A minibinder for HmrR, mutation by mutation

The binder covered a mostly helical surface of the HTH-type transcriptional regulator HmrR, where arginines and a glutamate lay beside a methionine and a tyrosine, with a leucine from another helix nearby. Every structure and binding outcome here was computed, and none was measured.

The target sequence: MRIGTLSKRTGVSVRMLRYYEGEGLLTPERTGAGYRDYTPLDEDIVRRIRTLGAAGMTLPVIREFLPCALAGRGAFEPCDELRQTLRRHIAQVDERITELAKSRSLLESILATM

The starting minibinder, 73 residues long: SLRKLHFDYAQQNFPDEFLRFAKIDAAAQVEDDEEAEAEAESKSPSEVVNAMSDEEAQEFFREFFQANGVPLV

Structure prediction before any mutation:
């Protein structure tokens, strides 16, 4: 598929898709006419990048994580480092949830006294 | 201005990444013409960003900073 179609299907801007390619996350082949030809695998990669980005991961982190996620192999040392990074990010999110829960409880207490 | 603050921060902290992102944005504006893409990629980050509307610049920097781990406030 062409880059415009991939952009529409994934909701990722053409600028970001070109940036993913420049960062080595996408390696589309060229057609005989010279256009980028994206595959269903490329679409899956883009959707994974978007999902991980929405969870707060940066492209440098996502780049290191994708080979593990795509390959499914235990032989990669970077996968263990990425697991540790992901666990740290989850812990940071859990701390924010706890803080929001405290704020919610305070507001409920104030409301109850009205 | 917010645009200038974002520009200065990106240039100071991510100079190589910012240059590449600006070149990619310029090339994406003129798709399907290799000569026009090459000319667009010669533009400086300042030229690229200064040609944007405020809304375009906000989206440009939002995408860039999210990709590079800068919290948006």
């Amino acid at each position: 598929m062409r880059i415009g179609t991939l952009s529409k299907r994934t909701g990722v801007s053409v600028r970001m898709l070109r940036y993913y390619e420049g960062e080595g996350l996408l390696t589309p082949e060229r057609t005989g006419a010279g256009y980028r030809d994206y595959t269903p695998l490329d679409e899956d990669i883009v959707r994974r990048i978007r999902t991980l980005g929405a969870a707060g991961m940066t492209l440098p982190v996502i780049r290191e994580f994708l080979p593990c996620a795509l390959a499914g192999r235990g032989a990669f040392e970077p996968c263990d480092e990425l697991r540790q990074t992901l666990r740290r990010h989850i812990a940071q999110v859990d701390e924010r949830i706890t803080e929001l829960a405290k704020s919610r409880s305070l507001l409920e207490s104030i409301l109850a006294t009205m | 201005s917010l645009r200038k603050l974002h520009f200065d921060y990106a240039q100071q902290n991510f100079p190589d990444e910012f240059l590449r992102f600006a070149k990619i944005d310029a090339a994406a504006q003129v798709e399907d013409d290799e000569e026009a893409e090459a000319e667009a990629e010669s533009k400086s980050p300042s030229e690229v960003v200064n040609a944007m509307s405020d809304e375009e610049a906000q989206e440009f920097f939002r995408e860039f900073f999210q990709a590079n781990g800068v919290p948006l406030v």

From binder helix 2, Arg20 formed a salt bridge with target Glu23, while Phe21, Ile24 and Asp25 gathered around target Arg15. Binder helix 5 added Phe60, Glu63 and Ala67. All mutations were in the binder, each made on the running best, which at first was this starting design.

Round 1 tried D25F in helix 2, where the aspartate lay against target Arg15 and formed a salt bridge with it. The variant was a poorer predicted binder and could not be placed reliably on the target. Phenylalanine offers neither a charge nor a hydrogen bond acceptor, so the arginine probably lost a polar partner it needed.

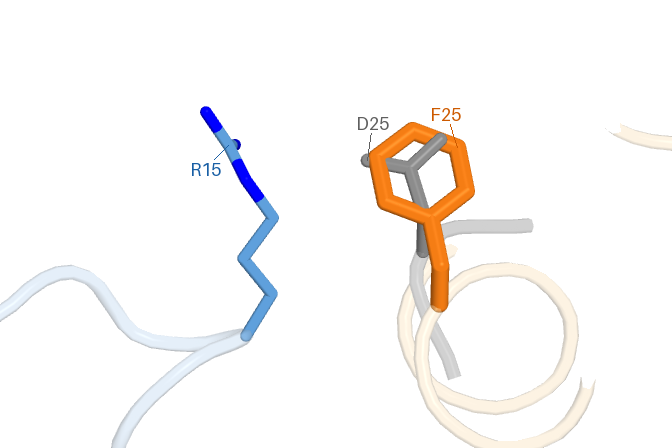
D25F beside target Arg15, with the old side chain in gray, the new one in orange and the target in blue. Dashes in these pictures mark polar contacts in a single prediction; the text goes by what most predictions agree on, which may be fewer bonds.

Round 2 made F21D, replacing a helix 2 ring that rested on target Arg15, Met16 and Tyr19. Predicted binding was far weaker, and the binder's position became uncertain. A short, charged side chain would cover little of the methionine and tyrosine and would be costly to bury, even near an arginine.

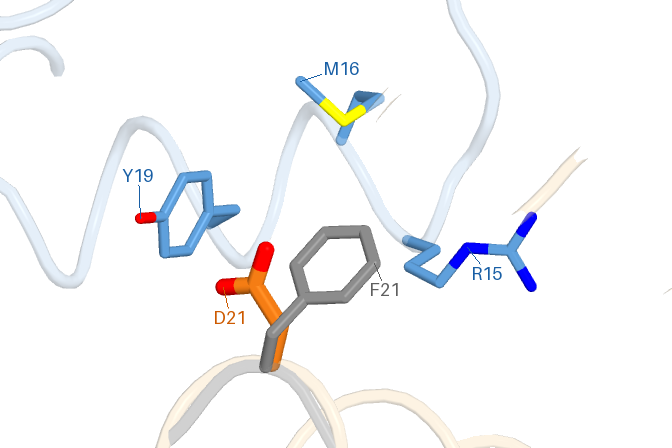
F21D laid onto the earlier design's pose, with target Arg15, Met16 and Tyr19.

Round 3 combined F60D+G69E. Binder Phe60, in helix 5, leaned on target Arg15, and Gly69, in the following loop, only grazed target Thr58. The result was a predicted loss, with no dependable model of the complex. Removing the ring from the arginine was a plausible cause, though the loop may also have missed the flexibility of glycine.

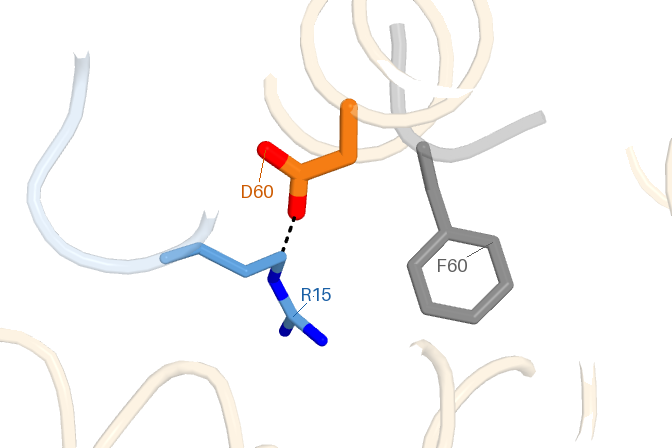
F60D next to target Arg15.

Round 4 changed helix 5 with E63M+N68Q. Binder Glu63 had a hydrogen bond to target Ser13, a salt bridge with Arg15 and contact with Met16, whereas binder Asn68 merely brushed target Tyr19 and Thr58. The pair was far inferior by the score, and no clear binding arrangement emerged. Methionine could not replace the carboxylate's polar interactions, which likely mattered, but the two mutations' effects could not be separated.

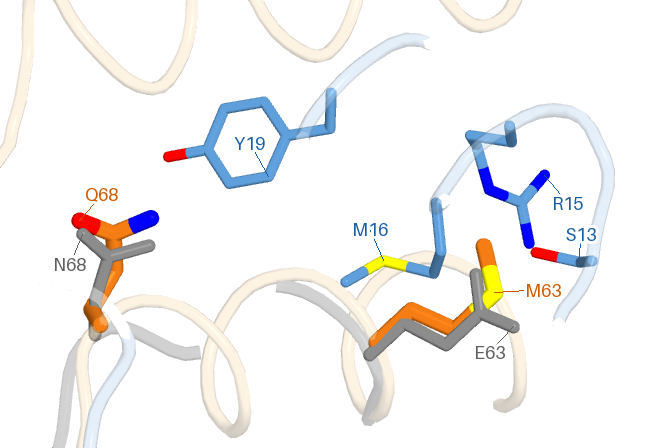
E63M+N68Q overlaid on the earlier design's pose, with target Ser13, Arg15, Met16 and Tyr19.

Round 5 made E63I alone, replacing the same glutamate that met target Ser13, Arg15 and Met16. This was predicted to weaken binding, and it left the docking unresolved. The single mutation suggested that hydrophobic bulk near the methionine was no substitute for the hydrogen bond and salt bridge.

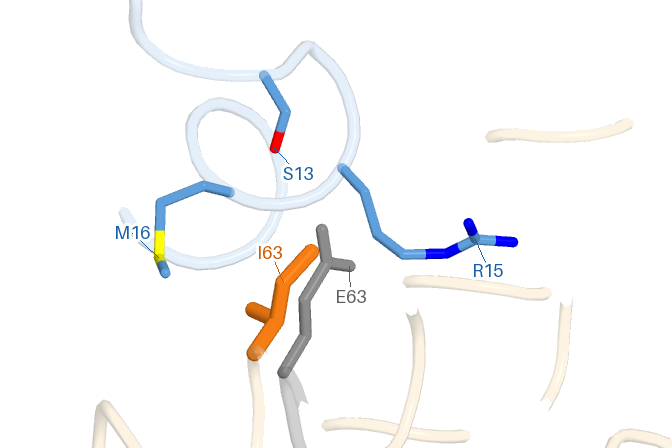
E63I among target Ser13, Arg15 and Met16.

Round 6 returned to helix 2 with D25Y+A28D. Binder Asp25 paired with target Arg15, and binder Ala28 just reached target Arg18. A large predicted loss followed, without a trustworthy placement. As in round 1, an aromatic ring had displaced the arginine's polar partner. The new aspartate a turn away evidently did not compensate, and may have added a cost of its own.

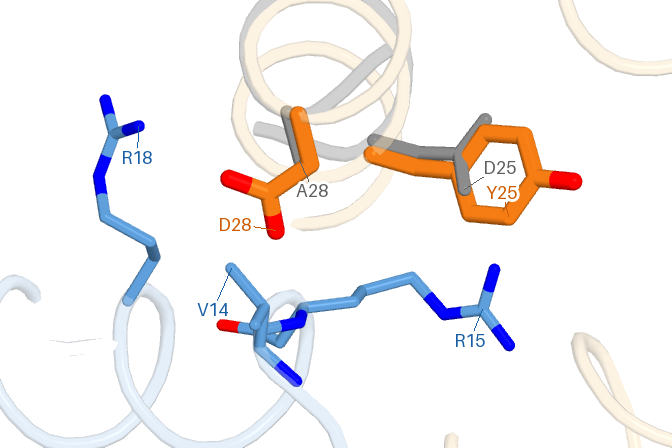
D25Y+A28D laid onto the earlier design's pose, with target Val14, Arg15 and Arg18.

Round 7 tested I24Y, at a helix 2 position that sat against target Arg15, Arg18 and Tyr19. Predicted binding was about the same, so the starting design remained the running best. The tyrosine kept contact with target Arg18 and Tyr19 and exchanged Arg15 for Gly22, while binder Ala28 settled against target Val14. The contacts gained and lost appeared to balance.

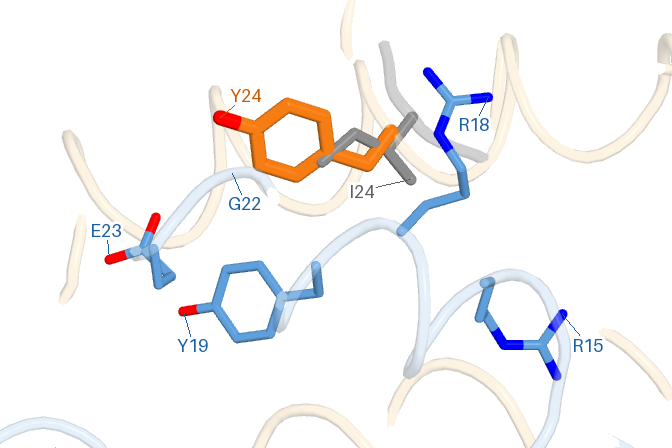
I24Y with target Arg15, Arg18, Tyr19, Gly22 and Glu23.

Round 8 introduced F60Y+A67P in helix 5. Binder Phe60 touched target Arg15, and binder Ala67 lay against target Leu59, their backbones joined by a hydrogen bond. The variant was inferior by the score, and its contacts could not be read with confidence. Proline may have distorted the helix end that made the backbone bond, although the added hydroxyl at position 60 could also have contributed.

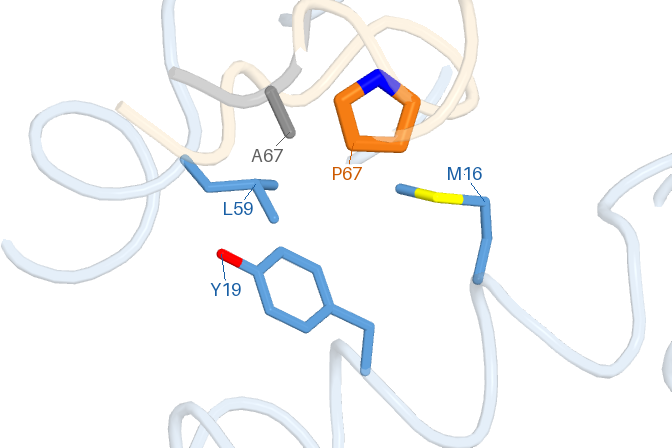
A67P overlaid on the earlier design's pose, with target Met16, Tyr19 and Leu59.

Round 9 paired F21E+E31K. Binder Phe21 covered target Arg15, Met16 and Tyr19, while Glu31, in a binder loop, had no consistent partner on the target. This was a much poorer predicted binder, with no settled position. The resemblance to round 2 pointed to the acid at position 21, without clearing the charge reversal in the loop.

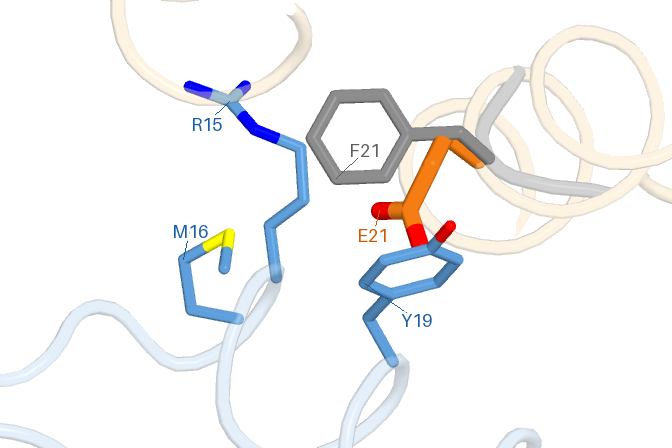
F21E laid onto the earlier design's pose, with target Arg15, Met16 and Tyr19.

Round 10 placed two tryptophans on helix 2 through I24W+A27W. The isoleucine contacted target Arg15, Arg18 and Tyr19, and the alanine skimmed Arg18. Predicted binding was weaker, and the complex was poorly defined. Since position 24 had tolerated tyrosine, the trouble may have been the still larger ring, the added bulk at position 27, or both.

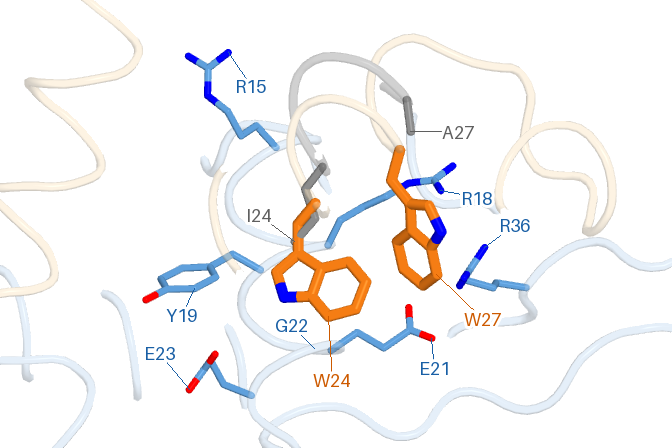
I24W+A27W with nearby target residues, including Arg15, Arg18, Tyr19 and Arg36.

Round 11 tried N68Y at the end of helix 5, where the asparagine made only glancing contact with target Tyr19 and Thr58. Predicted binding was far stronger, and the variant became the running best. The new tyrosine hydrogen bonded to target Tyr19 and nestled against both that ring and target Pro60. It probably filled space the asparagine could not span, adding nonpolar contact while still offering a polar group.

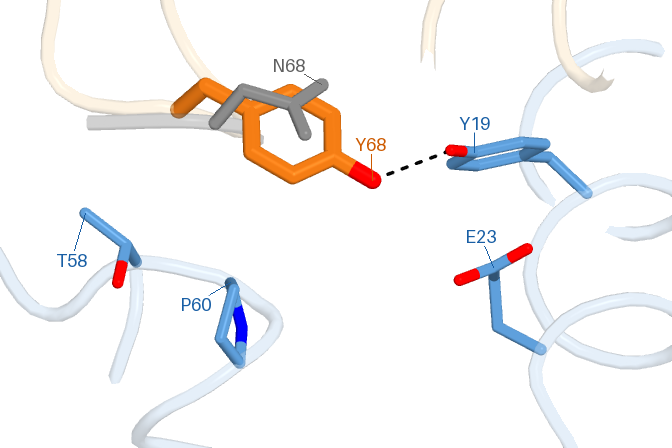
N68Y with target Tyr19, Glu23, Thr58 and Pro60.

Round 12 added F21M+A28I to that design. In helix 2, Phe21 rested on target Arg15, Met16 and Tyr19, and binder Ala28 scarcely met target Arg18. The variant was level by the score and was not kept. Methionine reached the same residues as the ring had, and isoleucine touched target Val14 and Arg15. Set beside the acidic variants, this suggested that position 21 needed hydrophobic bulk more than aromaticity.

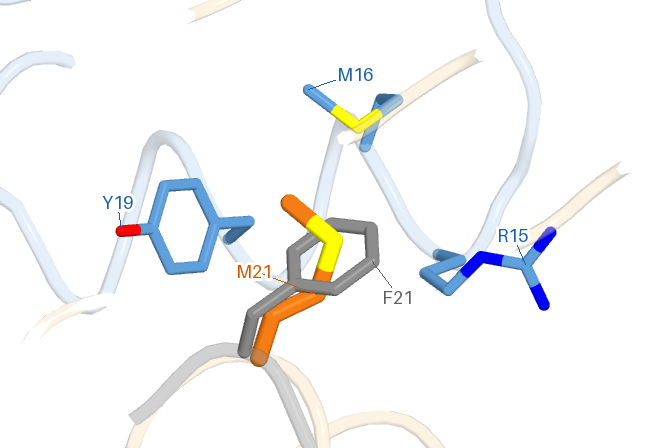
F21M against target Arg15, Met16 and Tyr19.

Round 13 made I24A+A57S. In the running best, binder Ile24 lay on target Arg18 and Tyr19, and Ala57, in binder helix 5, made no lasting target contact. The variant was a better predicted binder, and both mutations were carried forward with N68Y. Binder Ala24 still touched the same target residues, and Ser57 stayed out of the interface. In binder helix 3, Glu34 gained a salt bridge with target Arg30, and binder Glu37 and Glu41 gained bridges with target Arg18. The smaller side chain may have let these acids approach, but neither mutation was tested alone.

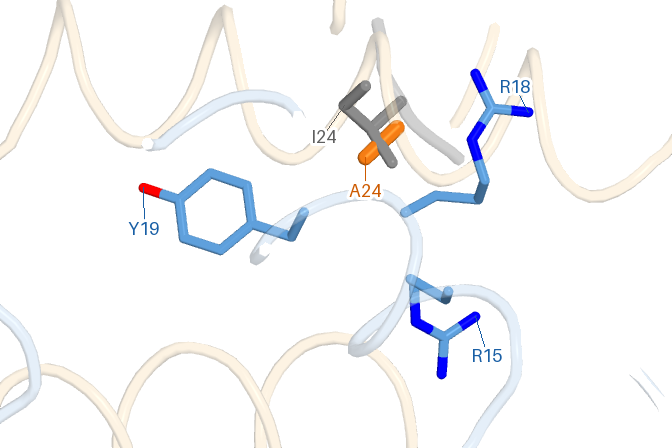
I24A beside target Arg15, Arg18 and Tyr19.

Round 14 tested D32L+F60A. Asp32, in a binder loop, formed salt bridges with target Arg30 and Arg36, lay against Tyr35 and Arg36, and hydrogen bonded to the Arg36 backbone. Binder Phe60 leaned on target Arg15. The pair was predicted to weaken binding greatly. The leucine retained only the contact with target Tyr35, while the alanine still reached Arg15. Binder Glu34 and Glu41 lost their salt bridges, although binder Glu17 gained a backbone hydrogen bond with target Tyr19 and binder Glu31 paired with target Arg2. The broken charge network was a likely cause, perhaps compounded by the missing ring.

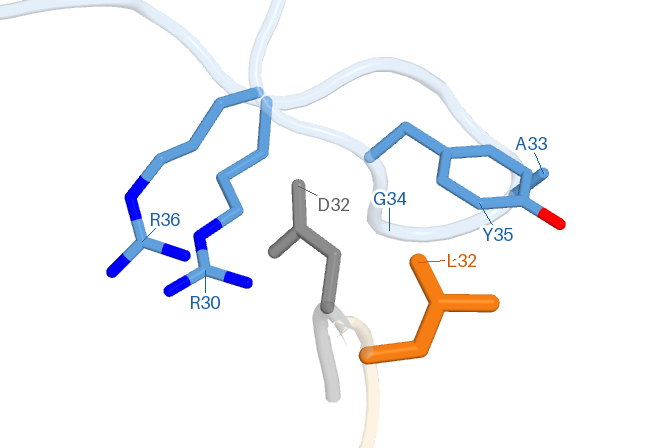
D32L with target Arg30, Ala33, Gly34, Tyr35 and Arg36.

Round 15 combined D25Q+Q58L. Binder Asp25 held its salt bridge with target Arg15, and Gln58, in binder helix 5, had no regular target contact. Predicted binding was essentially unchanged, and the running best stood. The new glutamine stayed against the arginine and hydrogen bonded to it, while the leucine found no partner. In this background, a neutral polar group at position 25 seemed able to stand in for the charge.

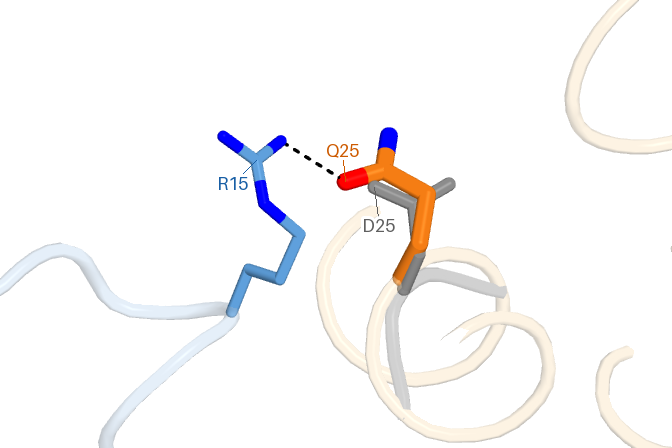
D25Q next to target Arg15.

Round 16 made F60P, replacing the ring that lay on target Arg15. The predicted loss was large, and no convincing complex was modelled. Proline within helix 5 would both remove the ring and interrupt backbone hydrogen bonding, so the result may have reflected damage to the helix as much as to the contact.

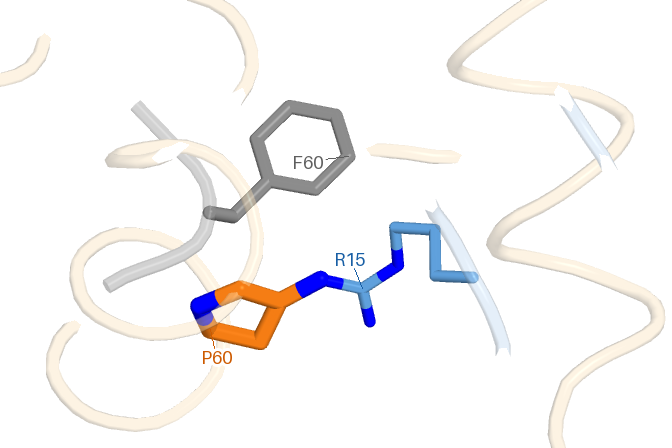
F60P beside target Arg15.

Round 17 tried D8R+Q66E, in binder helices 1 and 5, where neither original residue engaged the target consistently. There was no appreciable predicted gain or loss, and the mutations were dropped. Neither new side chain made a stable contact, which probably explained why the changes in charge mattered so little.

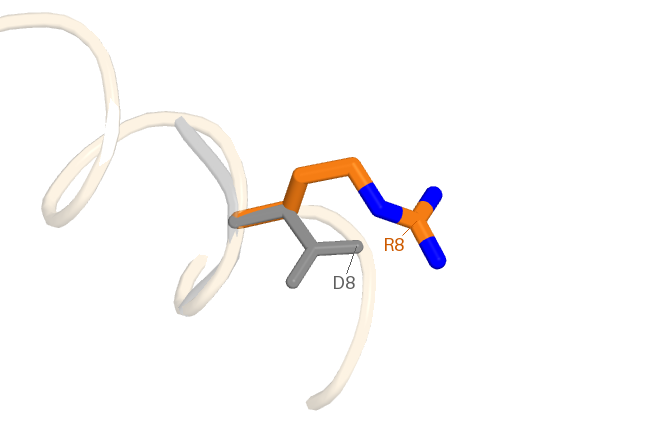
D8R, with no target residue close enough to be drawn.

The best design overall came from round 13 and carried I24A+A57S+N68Y. It was a far better predicted binder than the start, with a confidently modelled interface.

Its sequence: SLRKLHFDYAQQNFPDEFLRFAKADAAAQVEDDEEAEAEAESKSPSEVVNAMSDEESQEFFREFFQAYGVPLV

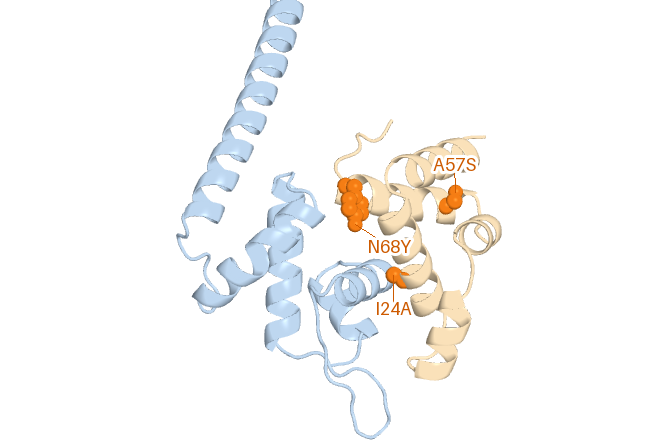
The whole final complex, with the target in pale blue, the binder in pale orange and the side chains that differ from the start as orange spheres.

The predictions favored a hydrophobic center on target Met16 and Tyr19, surrounded by polar partners for the target's arginines. On the binder, that meant phenylalanine or methionine at position 21 and tyrosine at position 68, the clearest single gain, reaching target Tyr19 and Pro60. Around target Arg15, they favored binder Glu63, aspartate or glutamine at position 25, and keeping Phe60, although only proline was tested there alone. Alanine sufficed at binder position 24. The best design also set binder Asp32, Glu34, Glu37 and Glu41 against target Arg18, Arg30 and Arg36, and retained the untested salt bridge from binder Arg20 and the backbone bond from binder Ala67. The changes to avoid in the binder, by these predictions, were acids at position 21, aromatic rings at 25, nonpolar residues at 63 and proline in helix 5. Paired mutations also cautioned against tryptophans at both 24 and 27, and against giving up the acid at 32.